Scientist: The target is ribosomal protein S18-alanine N-acetyltransferase from Bacillales, possibly just one domain of it: MQHRETESVEPSGEPFITFRAMRLEDIPDVMVIEHEAFSLPWTEQAFRSELTMNHFARYLMMEVDGVPAGYAGMWTVVDEAHITNIAVRTAYRGRKLGEQLLSALLNVAAAQGLERATLEVRVSNEVARNLYAKMGFREIGIRKGYYSDNNEDAVIMWIDFQDHPQTAGNTEGSV
The binder is a 65-residue minibinder, and this is the first baseline: MPKMTLEEVAEMLKHILELDEDEYEEIEEEIYEYAEEEGDDDNLAAQLFLKFIEENEKRIRRRVQ

The predicted pose of the binder on its target:
């Protein structure tokens, strides 16, 4: 008797999310995201310098259905990733895309042989702090007055990749 | 990753920190003094990068949402 054929193609209701290296021509889209995401945005020149002059910098664009939806970056220094920025456009928030973007960045760091990563986050941002904790970051300290717009403290968080191995084998077709 | 010369490190920091000429001269002098004390270390560029980024945190703030 004939086999069961499960050729049902699921409806295309799921967004197609991709990650790639940031390029100079992305900067206009990056500036839109930057101004939406931060009260103290980096300048266009700062991103240009990161892409053309900072040998330690690694930046990713996140696209949803081919549309720029976010970006993230880090400085890869010796065995540590120092995360610089993570931002998702307002229209794309609430879909767990921030977690996927950070996970993609950490996969890049681990693929380069880095052993750990660190970030800073506002003490008031409990949503992000809880998310990062679930991903394996630990709160290690406080940097007082770090955010000059309101003099808010930053929480310093670290993840050790030996304790939270990244999925290096799942980076095919990514950055 | 190719090794950076001290001149390349100074040039990188000048642009990242957006230094004016007086600030650049001061940092360049500190870079050469640091290199004399540390010698030929494979991680010298990374050490200089972190040193000067930490000393100038107010010019560059890392941000996550």
């Amino acid at each position: 008797m004939q086999h069961r054929e499960t050729e049902s193609v699921e409806p295309s209701g799921e967004p197609f999310i991709t990650f790639r290296a940031m390029r100079l021509e992305d900067i206009p889209d990056v500036m839109v995201i930057e101004h939406e995401a931060f009260s103290l945005p980096w300048t266009e020149q700062a991103f240009r310098s990161e892409l053309t002059m900072n040998h330690f910098a690694r930046y990713l664009m996140m696209e949803v259905d081919g549309v720029p939806a976010g970006y993230a970056g880090m400085w890869t220094v010796v065995d540590e990733a120092h995360i610089t920025n993570i931002a998702v456009r307002t229209a794309y928030r609430g879909r767990k895309l921030g977690e996927q973007l950070l996970s993609a960045l950490l996969n890049v760091a681990a693929a380069q042989g880095l052993e750990r990563a660190t970030l800073e986050v506002r003490v008031s941002n409990e949503v992000a702090r809880n998310l990062y904790a679930k991903m394996g970051f630990r709160e290690i300290g406080i940097r007082k007055g770090y955010y000059s717009d309101n003099n808010e403290d930053a929480v310093i968080m670290w993840i050790d990749f030996q304790d939270h191995p990244q999925t290096a084998g799942n980076t095919e077709g990514s950055v | 990753m190719p090794k950076m010369t001290l001149e390349e490190v100074a040039e990188m920091l000048k642009h990242i920190l957006e230094l004016d000429e007086d600030e650049y001269e001061e940092i360049e002098e500190e870079i050469y003094e640091y290199a004399e004390e540390e010698g030929d270390d494979d991680n010298l560029a990374a050490q200089l990068f972190l040193k000067f980024i930490e000393e100038n945190e107010k010019r560059i703030r890392r941000r996550v949402q």
Which part of the target does it cover?

Colleague: A mostly nonpolar, aromatic-rich surface. Target loops supply Phe38, Leu40, Trp42, Asn54, His55, Phe56 and Tyr146; strands supply Trp75, Val77, Ile86, Leu119 and Val121. Charge is sparser: Glu34, Glu120, Arg93 and Arg143. The binder uses helix 1, helix 3 and its C-terminal tail, residues 60 to 65. Both the structures and the binding outcomes are computer estimates, the latter drawn from predicted interface scores; nothing has been measured.

Scientist: The first variant combines Met12Glu, His15Phe and Glu57Pro. What do the old residues do?

Colleague: On helix 1, Met12 lies against the target's Asn54 and Phe56, and His15 against Met53. Glu57, on helix 3, only grazes Arg143 and Tyr146. The variant is expected to reduce affinity, so the baseline stays. Glu12 hydrogen-bonds to Ser49 but loses Phe56 and sits near Glu50, another negative charge. Phe15 touches Ser49 and Met53, while Pro57 just reaches Tyr146. The charge clash may contribute, but the three swaps aren't separated.

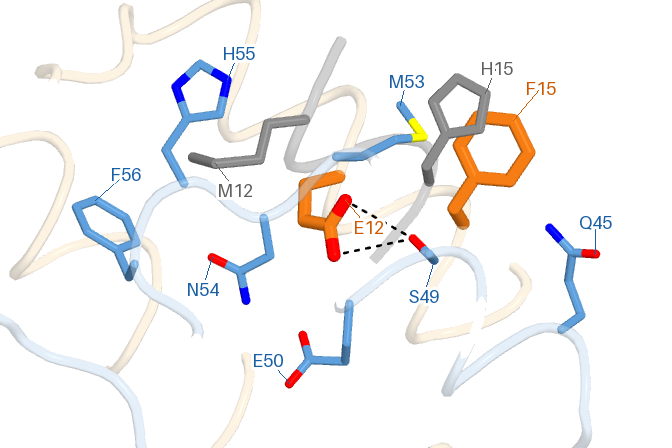
Met12Glu and His15Phe near target residues Ser49, Met53, Asn54 and Phe56; old side chains gray, new ones orange, target residues blue. Only one of the repeated predictions is pictured each time, with dashes for its possible hydrogen bonds; the text follows the consensus of the predictions, so the two can differ.

Scientist: Next, Arg61Tyr in the tail. There, Arg61 has only a backbone hydrogen bond to the target's Trp42.

Colleague: This one outperforms the baseline in silico and replaces it. Tyr61 keeps that backbone bond, rests against Leu40 and Tyr146, and hydrogen-bonds to Ser148. Probably an aromatic ring with a hydroxyl suits this mixed patch better than a charged chain does.

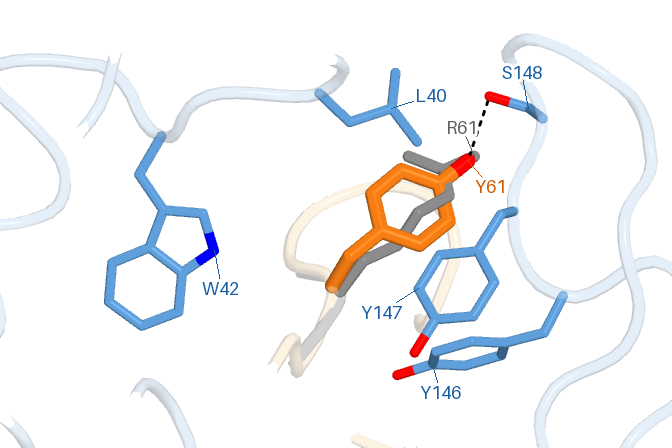
Arg61Tyr near target residues Leu40, Trp42, Tyr146, Tyr147 and Ser148.

Scientist: With Tyr61 in the baseline, what about Met4Phe? Met4 sits in the N-terminal loop, against the target's His55.

Colleague: It underperforms in silico and is dropped. Phe4 touches His55 and also Phe56, so the local contacts look no poorer. They don't explain the result.

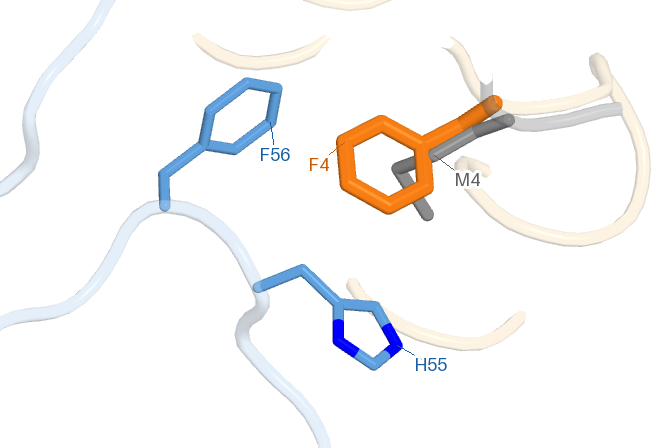
Met4Phe beside target residues His55 and Phe56.

Scientist: Then Ala46Ile, on helix 3, where Ala46 meets the target's Phe56.

Colleague: A large predicted loss of affinity; the baseline stands. The model can't place this variant reliably on the target, so there are no new contacts to read. Ile is much bulkier than Ala, and a lack of room is a plausible cause.

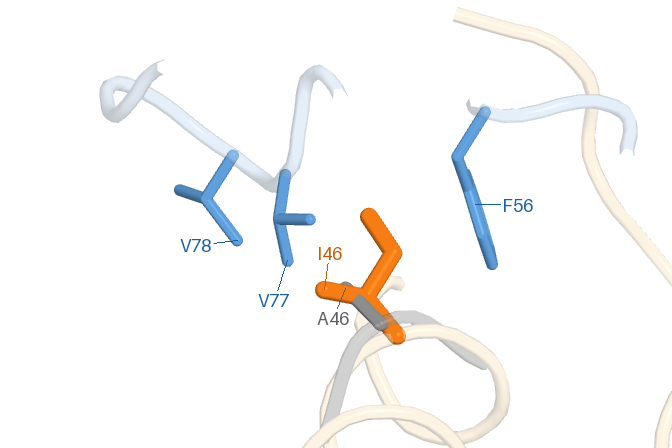
Ala46Ile near target residues Phe56, Val77 and Val78.

Scientist: How about Arg62Lys? It keeps the positive charge.

Colleague: Arg62 is a busy tail residue. Its side chain forms a salt bridge with the target's Glu120, hydrogen-bonds to His82 and lies against Trp75 and Thr84, despite nearby Arg143. Its backbone bonds to Tyr146 and Tyr147. With Lys, affinity is expected to fall, and the baseline is kept. The pose shifts: Lys62 leaves Glu120 and settles by Leu40, Tyr146 and Tyr147. Positive charge alone evidently doesn't preserve Arg's contacts.

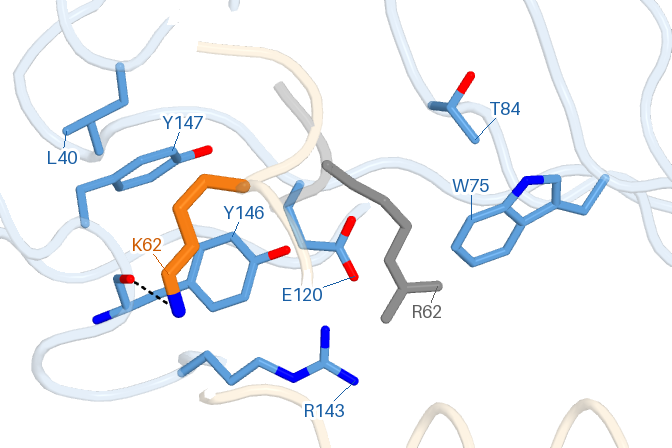
Arg62Lys near target residues Leu40, Trp75, Glu120, Tyr146 and Tyr147.

Scientist: And Val64Glu, further along the tail?

Colleague: Val64 fills a nonpolar spot formed by the target's Ile86, Leu119, Val121 and Tyr132. The swap is expected to reduce affinity and isn't carried forward. Glu64 gains a hydrogen bond to Asn125 but gives up Ile86 and Leu119. A charged group is likely a poor match for such greasy surroundings.

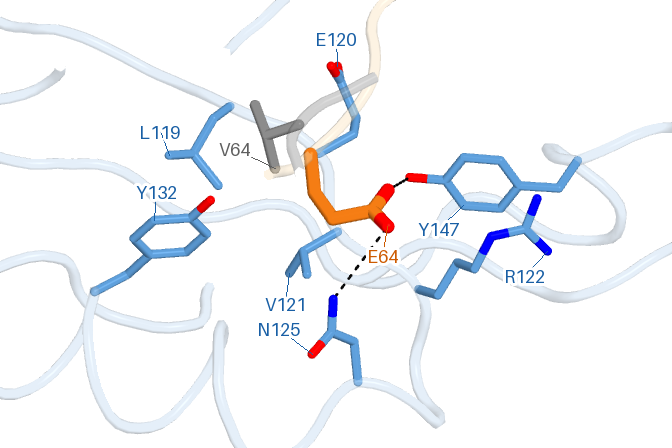
Val64Glu near target residues Leu119, Val121, Asn125 and Tyr132.

Scientist: Arg63Asn next. What would it give up?

Colleague: Arg63 makes a salt bridge with the target's Glu34, lies against Phe38 and Trp42, and hydrogen-bonds to Asn85 and to the backbone of Leu40. Its own backbone pairs with Thr84 and Ile86. In silico, the variant roughly ties with the baseline, which stays. Asn63 loses Glu34 and Trp42 but keeps the bond to Leu40's backbone and the backbone pairing. Those retained bonds may be enough to hold the tail.

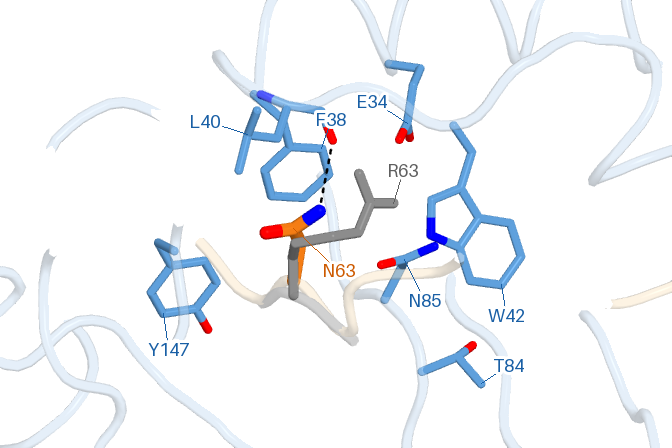
Arg63Asn near target residues Glu34, Phe38, Leu40, Trp42 and Asn85.

Scientist: Now Glu57Pro by itself. In this baseline, Glu57 has a salt bridge with the target's Arg143 and touches Tyr146.

Colleague: Little change is expected in affinity, and the baseline remains. Pro57 still touches Tyr146, and the binder's Glu54 picks up a salt bridge with Arg143, which may compensate.

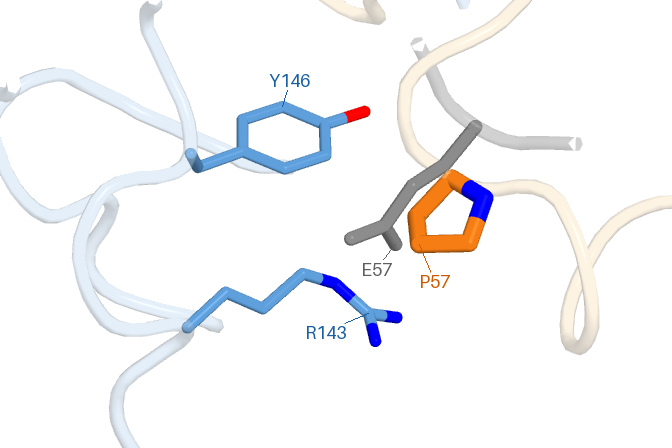
Glu57Pro near target residues Arg143 and Tyr146.

Scientist: Back to position 62, with Arg62Gln: polar but uncharged, in place of the residue that pairs with Glu120.

Colleague: That variant underperforms the baseline, which is retained. Gln62 touches Leu40 and hydrogen-bonds to Ser148, but the Glu120 salt bridge and the Trp75 contact are gone. A neutral side chain can't replace that charge pairing, a likely part of the loss.

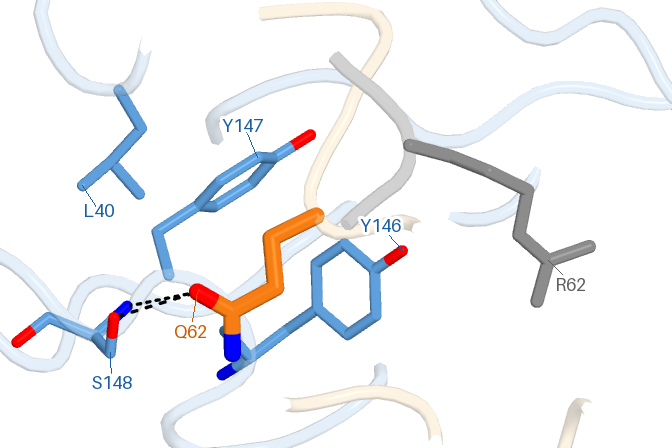
Arg62Gln near target residues Leu40, Tyr146, Tyr147 and Ser148, with the old binder laid onto the new pose.

Scientist: A triple variant: Met12Ser, Ala46Val and Leu50Met. Met12 touches the target's Asn54, His55 and Phe56; Ala46 touches Phe56; Leu50 touches Val77 and His82.

Colleague: Affinity is expected to drop sharply, so the baseline holds. No trustworthy placement emerges, hence no new contacts. Added bulk at 46 is a suspect, given Ala46Ile, but the shares of the three swaps can't be told apart.

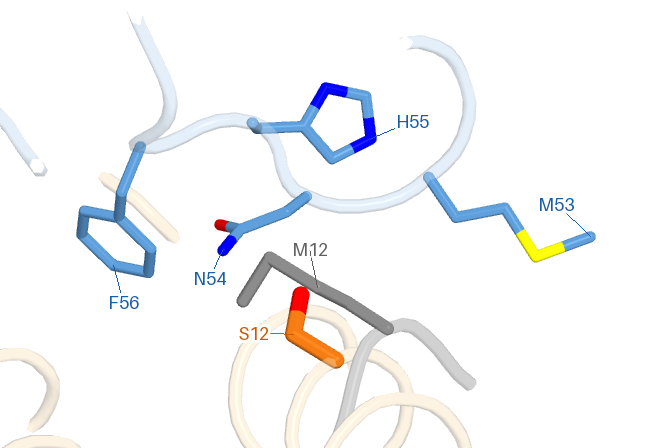
Met12Ser near target residues Met53, Asn54, His55 and Phe56.

Scientist: Phe49Tyr adds just a hydroxyl. What surrounds Phe49?

Colleague: It sits on helix 3 among the target's Asn54, Phe56, Trp75 and Val77. The swap underperforms by a wide margin and is rejected. Again the model settles on no dependable pose. The extra polar group may be unwelcome in a largely nonpolar pocket.

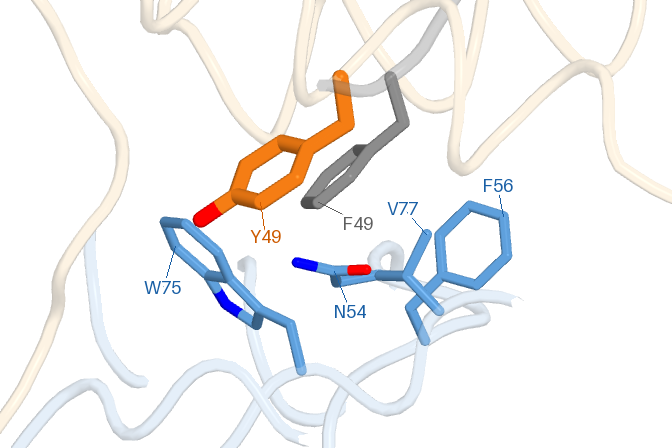
Phe49Tyr near target residues Asn54, Phe56, Trp75 and Val77, with the variant laid onto the earlier design's pose.

Scientist: Ile16Val, then. Ile16 is on helix 1, against the target's Asn54.

Colleague: Here the variant is expected to enhance affinity, and it becomes the baseline. Val16 still rests against Asn54, so the listed contacts don't account for the gain.

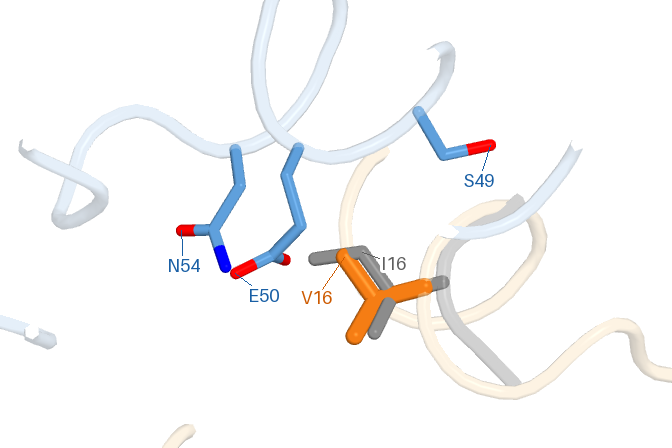
Ile16Val near target residues Ser49, Glu50 and Asn54.

Scientist: From that baseline, Phe49Leu, Ile60Ser and Val64Ile together. Phe49 and Val64 keep the neighbors you described, and Ile60 lies against the target's Trp42 and Trp75.

Colleague: A steep fall in predicted affinity; the baseline is unchanged. The binder has no reliable modelled position, so contacts can't be compared. All three swaps alter nonpolar contact residues, and this variant can't say which matters most.

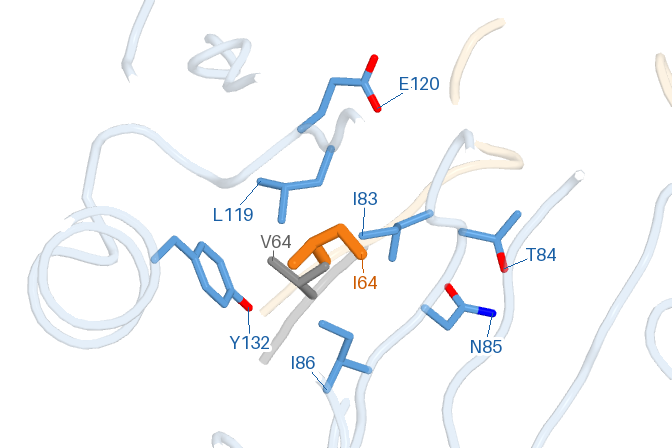
Val64Ile near target residues Asn85, Ile86, Leu119 and Tyr132.

Scientist: Another triple: Glu28Val, Ala46Gly and Gln47Glu. Only Ala46 has a steady target contact, with Phe56.

Colleague: The trio outperforms the baseline and is carried forward whole. Gly46 just skims the target's Phe56, Val77 and Val78; Val28 and Glu47 make no steady contact. Less bulk at 46 may help, but the gain can't be assigned to any one swap.

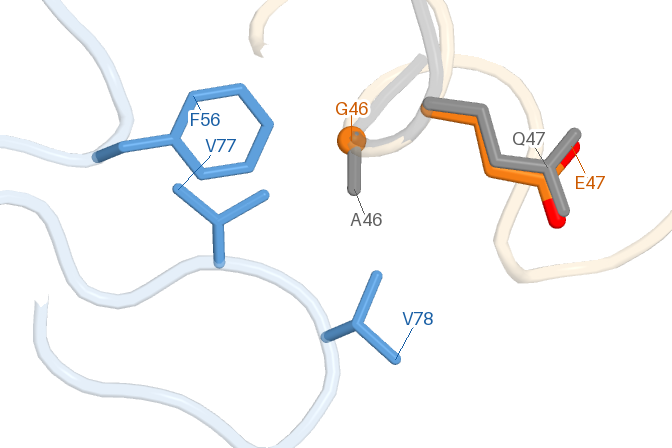
Ala46Gly and Gln47Glu near target residues Phe56, Val77 and Val78.

Scientist: Gln65Asp, at the very end of the tail?

Colleague: Gln65 touches the target's Ala37, Ala87 and Arg93, and its side chain hydrogen-bonds to Val88's backbone. Its own backbone bonds to Ile86 and Tyr132. The swap is expected to reduce affinity greatly, and the baseline stays. Asp65 gains a salt bridge with Arg93 but loses the bonds to Val88 and Tyr132. Its shorter side chain may be unable to keep Gln's contacts.

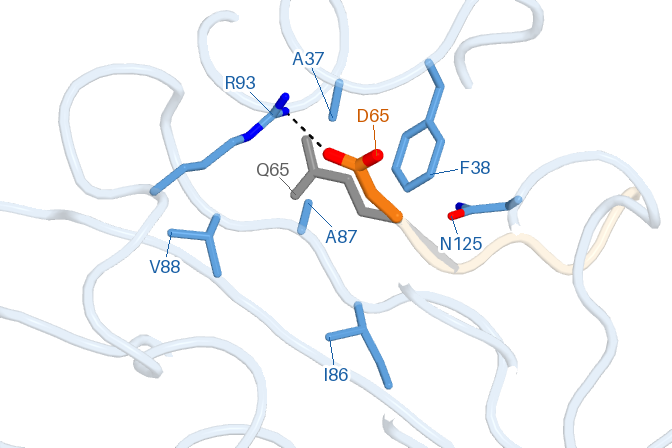
Gln65Asp near target residues Ala37, Phe38, Ile86, Val88 and Arg93.

Scientist: Tyr61Arg puts the original residue back, in the current baseline. Tyr61 now touches Leu40, Tyr146 and Tyr147 and hydrogen-bonds to Ser148.

Colleague: It underperforms, and Tyr61 stays. Arg61 keeps the backbone bond to Trp42 and bonds to Tyr146's backbone, but loses Leu40, Tyr147 and Ser148. This agrees with the earlier swap at 61: the aromatic side chain seems the better fit.

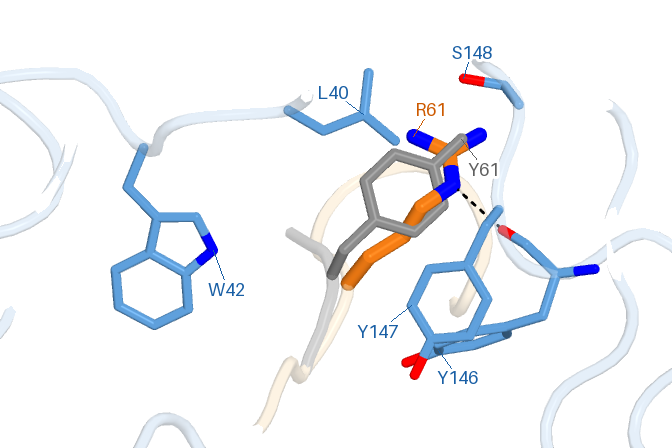
Tyr61Arg near target residues Leu40, Trp42, Tyr146, Tyr147 and Ser148.

Scientist: And Val64Ile alone, among Ile86, Leu119, Val121 and Tyr132?

Colleague: Predicted affinity falls heavily, so Val64 remains. Ile64 still touches Ile86, Leu119 and Tyr132, and reaches Asn85, but loses Val121. Both residues are nonpolar, so the added size is the likelier problem.

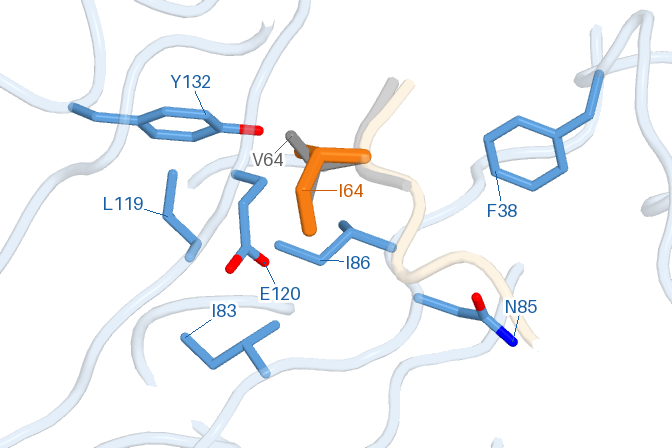
Val64Ile near target residues Asn85, Ile86, Leu119 and Tyr132.

Scientist: Phe49Tyr again, now with Glu54Leu and Tyr61Pro. Glu54 has no steady contact here.

Colleague: The combination is far weaker in silico, and the baseline is kept. Tyr49 retains Phe49's neighbors and adds hydrogen bonds to Asn54 and Trp75. Leu54 merely brushes Arg143. Pro61 keeps Trp42 and Tyr146 but loses Leu40, Tyr147 and Ser148. Losing the Tyr61 contacts may hurt, though the swaps' effects remain entangled.

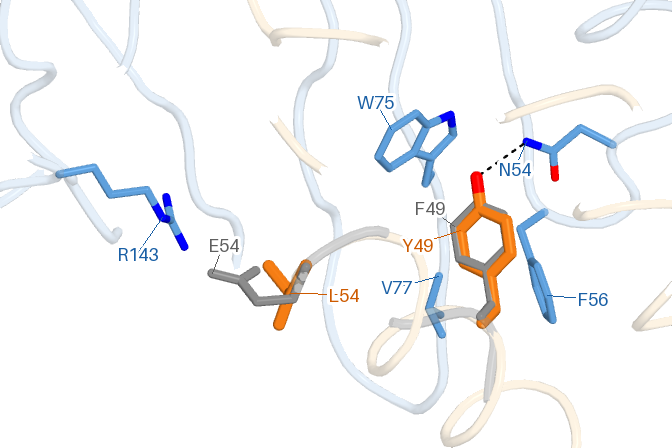
Phe49Tyr and Glu54Leu near target residues Asn54, Phe56, Trp75, Val77 and Arg143.

Scientist: What about Lys58Leu? Lys58 ends helix 3, where its side chain hydrogen-bonds to the backbone of the target's Gly145 and lies along Tyr146.

Colleague: A large loss is expected, and the baseline stands. Leu58 only skims Tyr146, and it can't form the hydrogen bond to Gly145, which probably matters.

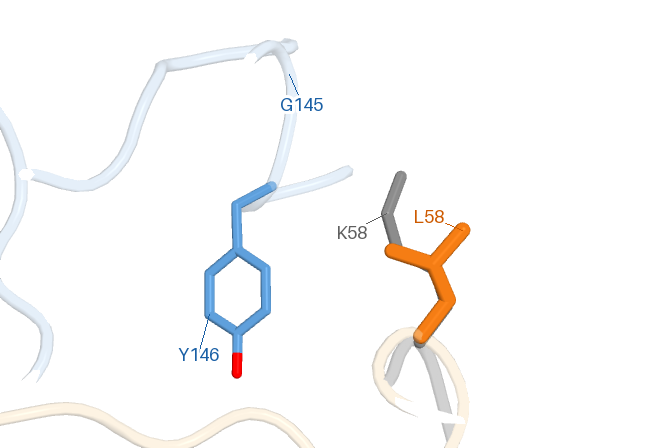
Lys58Leu near target residues Gly145 and Tyr146.

Scientist: So which design is best overall?

Colleague: The baseline carrying Ile16Val, Glu28Val, Ala46Gly, Gln47Glu and Arg61Tyr. It is predicted to bind far better than the start: MPKMTLEEVAEMLKHVLELDEDEYEEIVEEIYEYAEEEGDDDNLAGELFLKFIEENEKRIYRRVQ

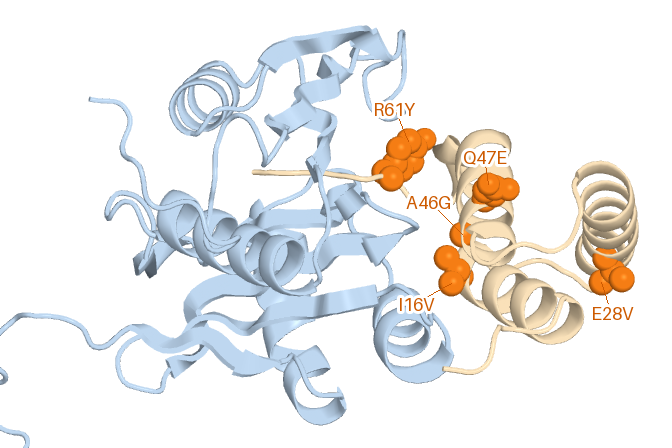
The whole final complex, target in pale blue and binder in pale orange, with side chains that differ from the start as orange spheres.

Scientist: What does this target want from a binder?

Colleague: The predictions favor a snug nonpolar face on helix 3 and a tail of specific side chains. Position 49 favors Phe among the target's Phe56, Trp75 and Val77; even Tyr costs a lot. Position 46 favors something tiny: Ile alone is very costly, and Gly appears in a winning trio, though its own share is unknown. Position 64 favors Val, with Glu too polar and Ile apparently too big.

Scientist: And the polar positions?

Colleague: Position 62 favors Arg, which pairs with Glu120; neither Lys nor Gln keeps that contact. Position 61 favors Tyr over Arg, beside Leu40 and Tyr146. Lys at 58 and Gln at 65 both hydrogen-bond to target backbone, and the replacements tried, Leu and Asp, are predicted to be costly. Positions 57 and 63 look more forgiving, since Pro and Asn there change little. On helix 1, Val beats Ile at 16 for reasons the contacts don't show, and Met12 was only ever changed alongside other residues, so its importance is unsettled. Above all, avoid adding bulk at 46 or 64, and don't assume a new hydrogen bond or salt bridge will repay lost fit.